The target was a DUF2750 domain-containing protein from Oceanospirillales.

Target sequence: MNHVLTEQQIQSVASMGEKALYEYFIQQSVEHKQVWGLRDEDGFVQLGTEDQVCLPVWPHAELAMQCAMDEWEGCEAVAIPVQVWASHWLTNMGKKGAWLTICPNEYDDCLVCEPLDVQRDTLCAMPVANDLMH

Starting minibinder sequence: SREAAARRLRRAIRRYKRNGGEPVRVSVRNYLEQGRLPVEFFFSDSEEEARRRFEAMLAASSASQ

Predicted structure:
Amino acid sequence: MNHVLTEQQIQSVASMGEKALYEYFIQQSVEHKQVWGLRDEDGFVQLGTEDQVCLPVWPHAELAMQCAMDEWEGCEAVAIPVQVWASHWLTNMGKKGAWLTICPNEYDDCLVCEPLDVQRDTLCAMPVANDLMH
Amino acid sequence: SREAAARRLRRAIRRYKRNGGEPVRVSVRNYLEQGRLPVEFFFSDSEEEARRRFEAMLAASSASQ
Repeated sequence: MNHVLTEQQIQSVASMGEKALYEYFIQQSVEHKQVWGLRDEDGFVQLGTEDQVCLPVWPHAELAMQCAMDEWEGCEAVAIPVQVWASHWLTNMGKKGAWLTICPNEYDDCLVCEPLDVQRDTLCAMPVANDLMH
Repeated sequence: SREAAARRLRRAIRRYKRNGGEPVRVSVRNYLEQGRLPVEFFFSDSEEEARRRFEAMLAASSASQ
């Protein structure tokens, strides 16, 4: 299942403010049940400093693939199922002190977020999390 | 520069923490280290088990094509 974005949709995402882009990322990850990363045979790409690892992630494969240039040339977008994302990836990144850089674009802008906060918001947005019996 | 981008990243993280977890926009991609994270970084399992879970994840994704 592939999600193809129009040029207008790509431009709309690029022009979103901080809060809007974050909410878009959460909603899209829950709606499509996946988050996108970039990787090659050596592993997933990262951003950051010697002391602060950051994982770039995207709500759509096409947005991730637009970044597959220069040092990331030859990388492919990989879907991470939202359940694996929330249960393993965000938990272990929190334990290791890694952070997220959401939706890097070709103009080098991205959102910096803490993984356990993203985990909370992702779980709260999932339909099962809203069970009234709790 | 890399140094300037590193300072922006550290400042963005401090701002995020002060603001109670509101997302912070920063411009850093082309100026910071771009190495790779092995799959076991994202799983608490052994390296072999992490690889198996990751391969299963990829197989499930391919089946939806």

All structures and binding effects described here were computed from models of the complex, not measured.

## Mutant 1: Ile13→Phe

Replacing Ile13 with Phe in the binder's first helix greatly reduced predicted binding. The isoleucine had rested against target Gln52 and Trp99, whereas the mutant could not be placed reliably. The aromatic ring may have been too bulky for this site. The starting design remained the template for the next mutant.

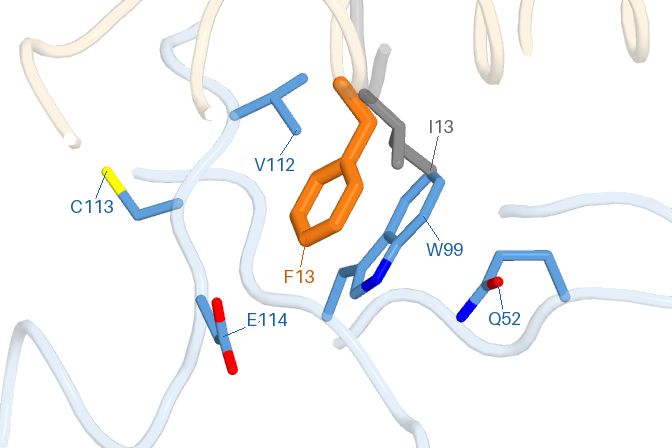
Ile13→Phe near target Gln52 and Trp99, with the old side chain gray, the new one orange and target residues blue. The close-ups each come from a single predicted structure, whose polar contacts are dashed; the text counts only contacts that most of the models share.

## Mutant 2: Leu37→Trp

Leu37→Trp, in the binder's second strand, was predicted to be deleterious. Tryptophan kept the backbone pairing with target Phe44 and the contacts with Gln46 and Val53, even adding a hydrogen bond to Gln46. However, binder Ala12 and Phe54 lost target contacts, suggesting that the larger ring disturbed the fit elsewhere.

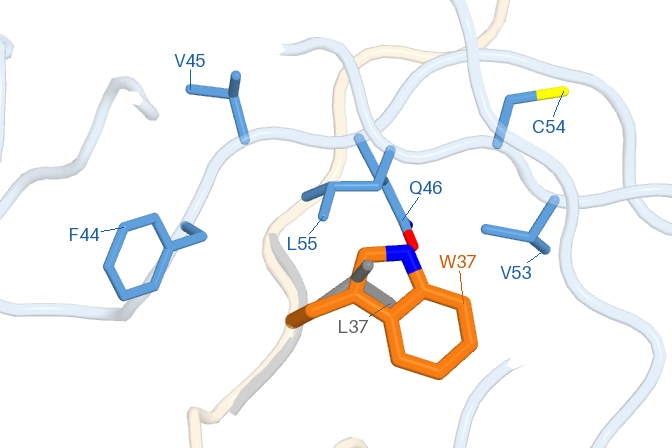
Leu37→Trp with target Phe44, Gln46 and Val53.

## Mutant 3: Leu32→Ala

The loop replacement Leu32→Ala left predicted binding essentially unchanged and was not kept. Leucine had touched target Gly48, while alanine met Trp72 instead. Neighboring contacts also rearranged, so this loop appeared able to manage without the larger side chain.

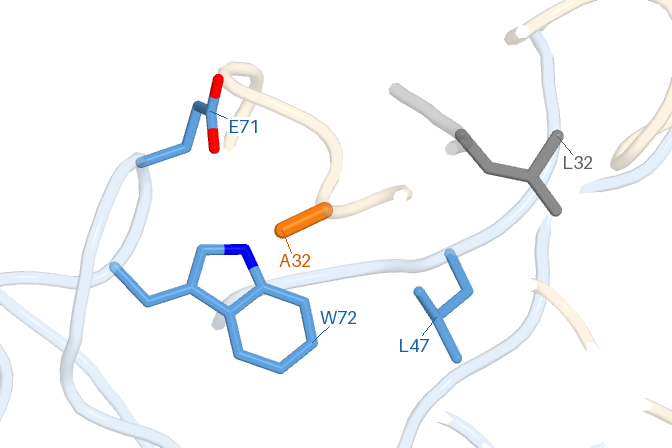
Leu32→Ala near target Leu47, Glu71 and Trp72, with the old binder superimposed on the new pose.

## Mutant 4: Phe42→Met

Phe42→Met, in the loop after the binder's second strand, was predicted to be neutral. Phenylalanine had nestled among target Phe44, Leu55, Trp89 and Met93, with a backbone hydrogen bond to Asn92. Methionine retained only Phe44 and Trp89, apparently enough at this hydrophobic patch. The template stayed the same.

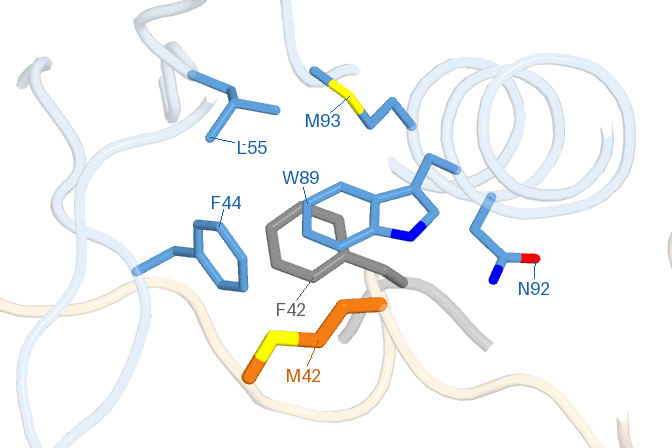
Phe42→Met among target Phe44, Leu55, Trp89 and Met93.

## Mutant 5: Phe42→Leu

With Phe42→Leu, predicted binding improved. Leucine gave up target Leu55 but held Phe44 and Trp89 and, unlike methionine, preserved the Met93 contact and the backbone hydrogen bond to Asn92. Binder residues 32 to 34 rearranged alike in both mutants, so the advantage plausibly lay in the fit of leucine's compact, branched side chain. This mutant became the template.

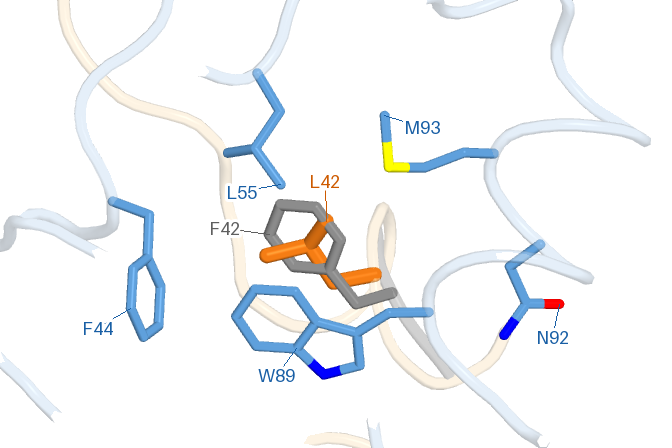
Phe42→Leu with target Phe44, Trp89, Asn92 and Met93.

## Mutant 6: Ser27→Arg

Ser27→Arg, in the binder's first strand, reduced predicted binding. Serine had formed a hydrogen bond with target Asp109, whereas arginine lay against Asp108 without a salt bridge. Contacts elsewhere were both gained and lost. A positive charge beside acidic residues did not, it seemed, make up for a short, well-placed hydrogen bond.

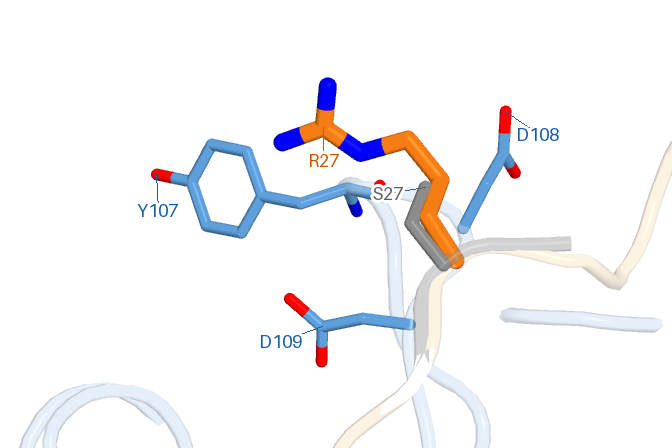
Ser27→Arg beside target Tyr107, Asp108 and Asp109.

## Mutant 7: Ser27→Lys

At the same position, Ser27→Lys was also predicted to be deleterious. Lysine touched target Asp108 and bonded to the backbone of Tyr107, but the hydrogen bond to Asp109 again disappeared, as did one from the backbone of binder Asn30 to target Asp108. These shared losses may explain both results, and the template kept serine.

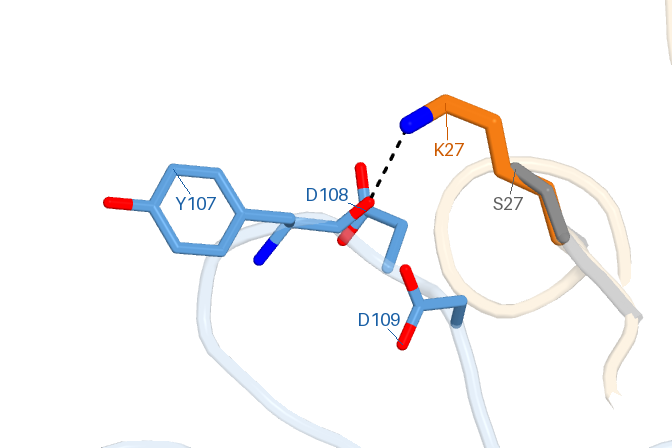
Ser27→Lys beside target Tyr107, Asp108 and Asp109.

## Mutant 8: Val26→Tyr

Val26→Tyr, also in the first strand, sharply reduced predicted binding. Like valine, tyrosine paired with the backbone of target Cys110 and touched Val112, and it added packing against Cys110. These local contacts did not explain the drop, although shifts in the following binder loop hinted that the ring was hard to accommodate.

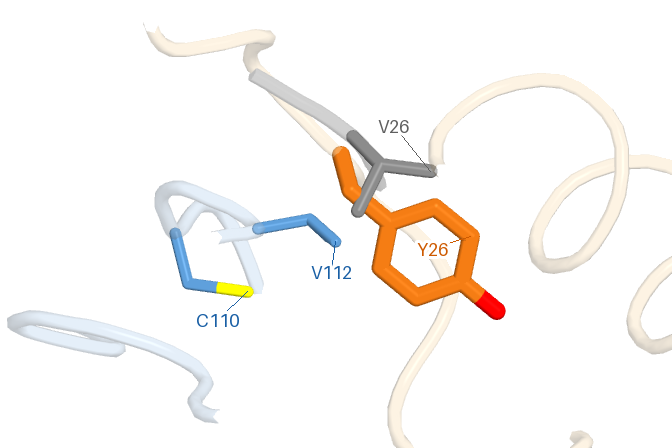
Val26→Tyr with target Cys110 and Val112.

## Mutant 9: Tyr16→Leu and Val24→Trp

Together, Tyr16→Leu in the first helix and Val24→Trp in the first strand were predicted to be strongly deleterious. Tyr16 had spanned target Trp99, Val112, Cys113, Glu114 and Asp117, with hydrogen bonds to Asp117 and the Glu114 backbone. Binder Val24 had paired with the backbone of target Val112. The mutant yielded no trustworthy bound arrangement, and the effects of the two replacements could not be separated.

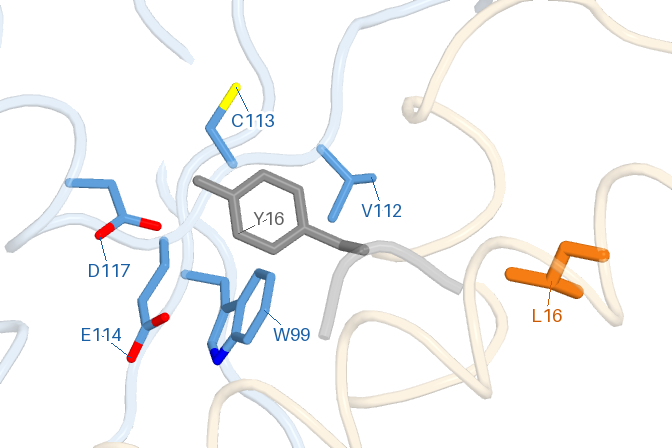
Tyr16→Leu near target Trp99, Glu114 and Asp117, with the mutant superimposed on the template's pose.

## Mutant 10: Leu42→Phe and Arg53→Lys

Combining the reversion Leu42→Phe with Arg53→Lys in the second helix left predicted binding about the same. Phenylalanine regained target Leu55, while lysine only grazed target His88, to which arginine had been hydrogen-bonded. Given leucine's earlier advantage, lysine might have offset the reversion, but the contacts did not show how. Neither replacement was kept.

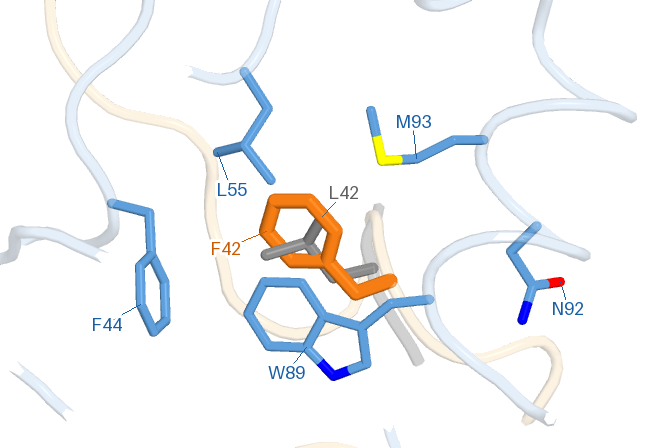
Leu42→Phe among target Phe44, Leu55, Trp89 and Met93.

## Mutant 11: Arg2→Lys

Arg2→Lys, at the start of the first helix, was predicted to be neutral. Arginine had donated a hydrogen bond to the backbone of target Gly48, and lysine found no lasting partner. That bond probably contributed little, though the template retained arginine.

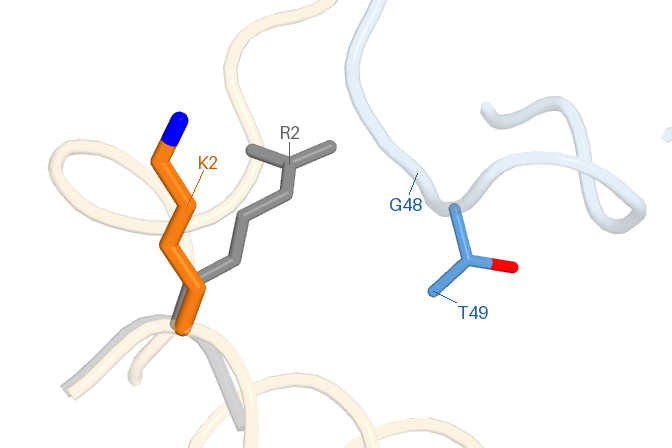
Arg2→Lys near target Gly48 and Thr49.

## Mutant 12: Ser27→Arg and Ala50→Glu

When Ser27→Arg was paired with Ala50→Glu in the second helix, predicted binding improved greatly. Arg27 again traded the hydrogen bond to target Asp109 for contact with Asp108. Where alanine had made no consistent contact, Glu50 reached target His88, and binder Glu47 gained both packing and a hydrogen bond with that histidine, whose ring suits a carboxylate partner.

Because Ser27→Arg alone had been deleterious on the same template, the comparison pointed to Glu50, perhaps acting by settling this region against the target. Glu50 was never tried alone, so any dependence on Arg27 remained unknown. Both replacements entered the template.

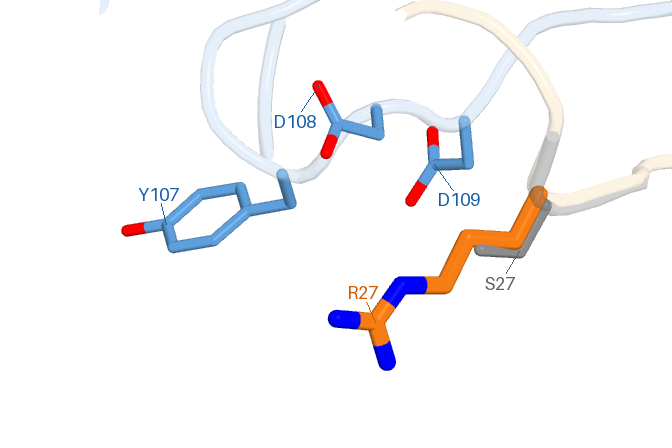
Ser27→Arg in the double mutant, with target Tyr107, Asp108 and Asp109.

## Mutant 13: Tyr16→Glu and Gly35→Asp

Tyr16→Glu, with Gly35→Asp in the second strand, greatly reduced predicted binding. Of tyrosine's partners, glutamate kept only target Trp99, and it brought a negative charge close to Glu114 and Asp117. Binder Asp35 still bonded to target Gln46, but no longer backbone to backbone as glycine had. Charge repulsion, lost aromatic packing and disturbed strand pairing could all have contributed.

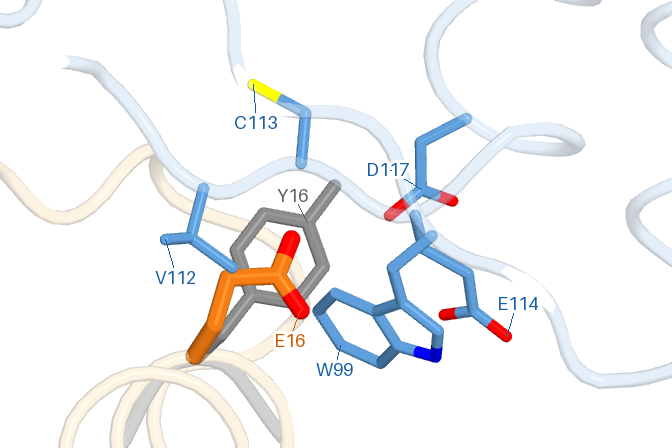
Tyr16→Glu with target Trp99, Glu114 and Asp117.

## Mutant 14: Tyr16→His and Arg25→Leu

The mutant carrying Tyr16→His and, in the first strand, Arg25→Leu showed much reduced predicted binding. Histidine preserved the hydrogen bond to target Asp117 but lost Val112 and the bond to the Glu114 backbone. Leucine still lay along target Glu18, Asp109 and Leu111, yet could not reproduce arginine's salt bridge to Asp109 or its hydrogen bond to the Met16 backbone. Either replacement, or both, may have been responsible.

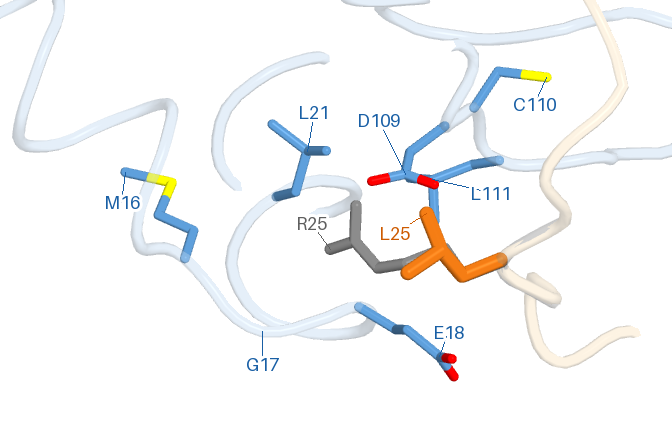
Arg25→Leu with target Met16, Glu18, Asp109 and Leu111.

## Mutant 15: Glu40→Ser

After the loop replacement Glu40→Ser, predicted binding was effectively unchanged, and the template stood. Both residues merely brushed target Lys96, which suggested that glutamate's charge had been doing little at this edge of the interface.

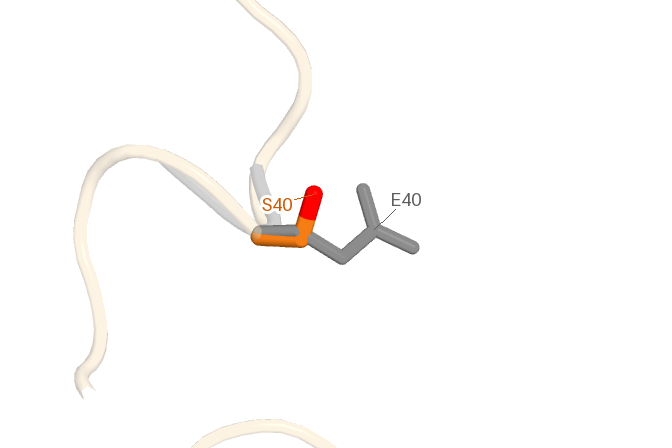
Glu40→Ser, with no target residue near enough to be drawn.

## Mutant 16: Arg29→Leu and Leu58→Met

Arg29→Leu, in the loop between the strands, and Leu58→Met, in the second helix, were jointly predicted to be deleterious. Arginine had stretched across target Cys67, Trp72 and Pro104 and formed a salt bridge with Asp108. Leucine kept only the packing and backbone pairing with Asp108. Binder Met58 maintained contact with target Arg39 and Val78 and added Phe44. The loss of arginine was thus the likelier cause, although no mutant isolated it.

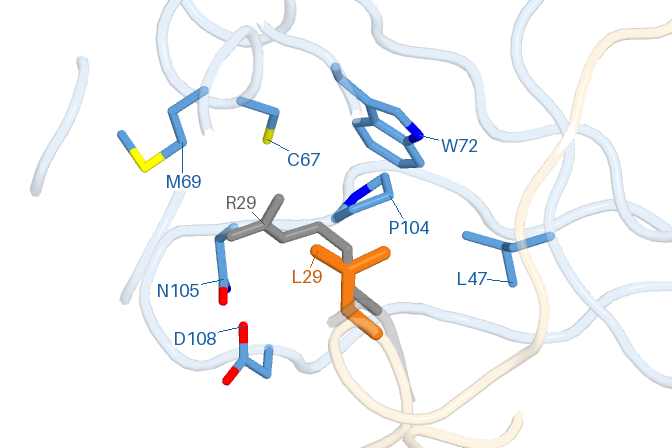
Arg29→Leu with target Cys67, Trp72, Pro104 and Asp108.

## Mutant 17: Val24→Phe

Val24→Phe, in the first strand, was predicted to be highly deleterious. Valine's backbone hydrogen bond to target Val112 vanished, and phenylalanine made only glancing contact with Glu18, Cys110, Leu111 and Val112. Binder Arg25 also lost its hold on target Leu111. The ring probably pried this end of the strand away, a reading consistent with the earlier mutant containing Trp24.

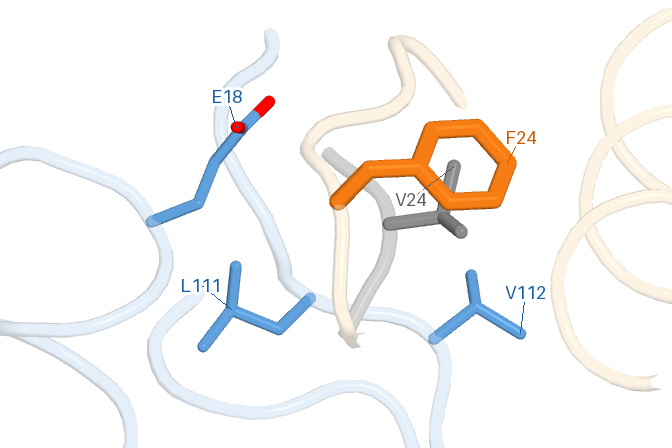
Val24→Phe near target Glu18, Leu111 and Val112.

## What this target wants from a binder

The best design was mutant 12, which carried Ser27→Arg, Phe42→Leu and Ala50→Glu. Its interface was modelled with confidence, and its predicted binding was greatly improved over the start.

Final sequence: SREAAARRLRRAIRRYKRNGGEPVRVRVRNYLEQGRLPVEFLFSDSEEEERRRFEAMLAASSASQ

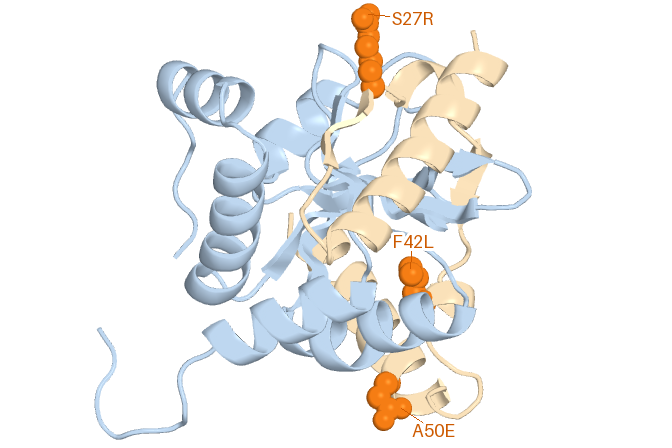
The final complex, with the target pale blue, the binder pale orange and the side chains that differ from the start shown as orange spheres.

The predictions favored two binder strands held by backbone hydrogen bonds: Val24 and Val26 to target Val112 and Cys110, and Gly35 and Leu37 to target Gln46 and Phe44. Modest aliphatic side chains were preferred at binder positions 13, 24, 26 and 37, and leucine at 42 suited the hydrophobic patch of target Phe44, Trp89 and Met93.

Among polar residues, the models favored Tyr16 between target Trp99 and Asp117, and Arg25 and Arg29 facing target Asp109 and Asp108, though that evidence came from double mutants. They also favored binder Glu50 beside target His88, at least alongside Arg27. Binder positions 2, 32 and 40 tolerated the replacements tried.

The predictions argued against aromatic rings at binder positions 13, 24, 26 and 37, against a long basic residue at 27 on its own, and probably against negative charge at 16 or leucine in place of Arg25 or Arg29.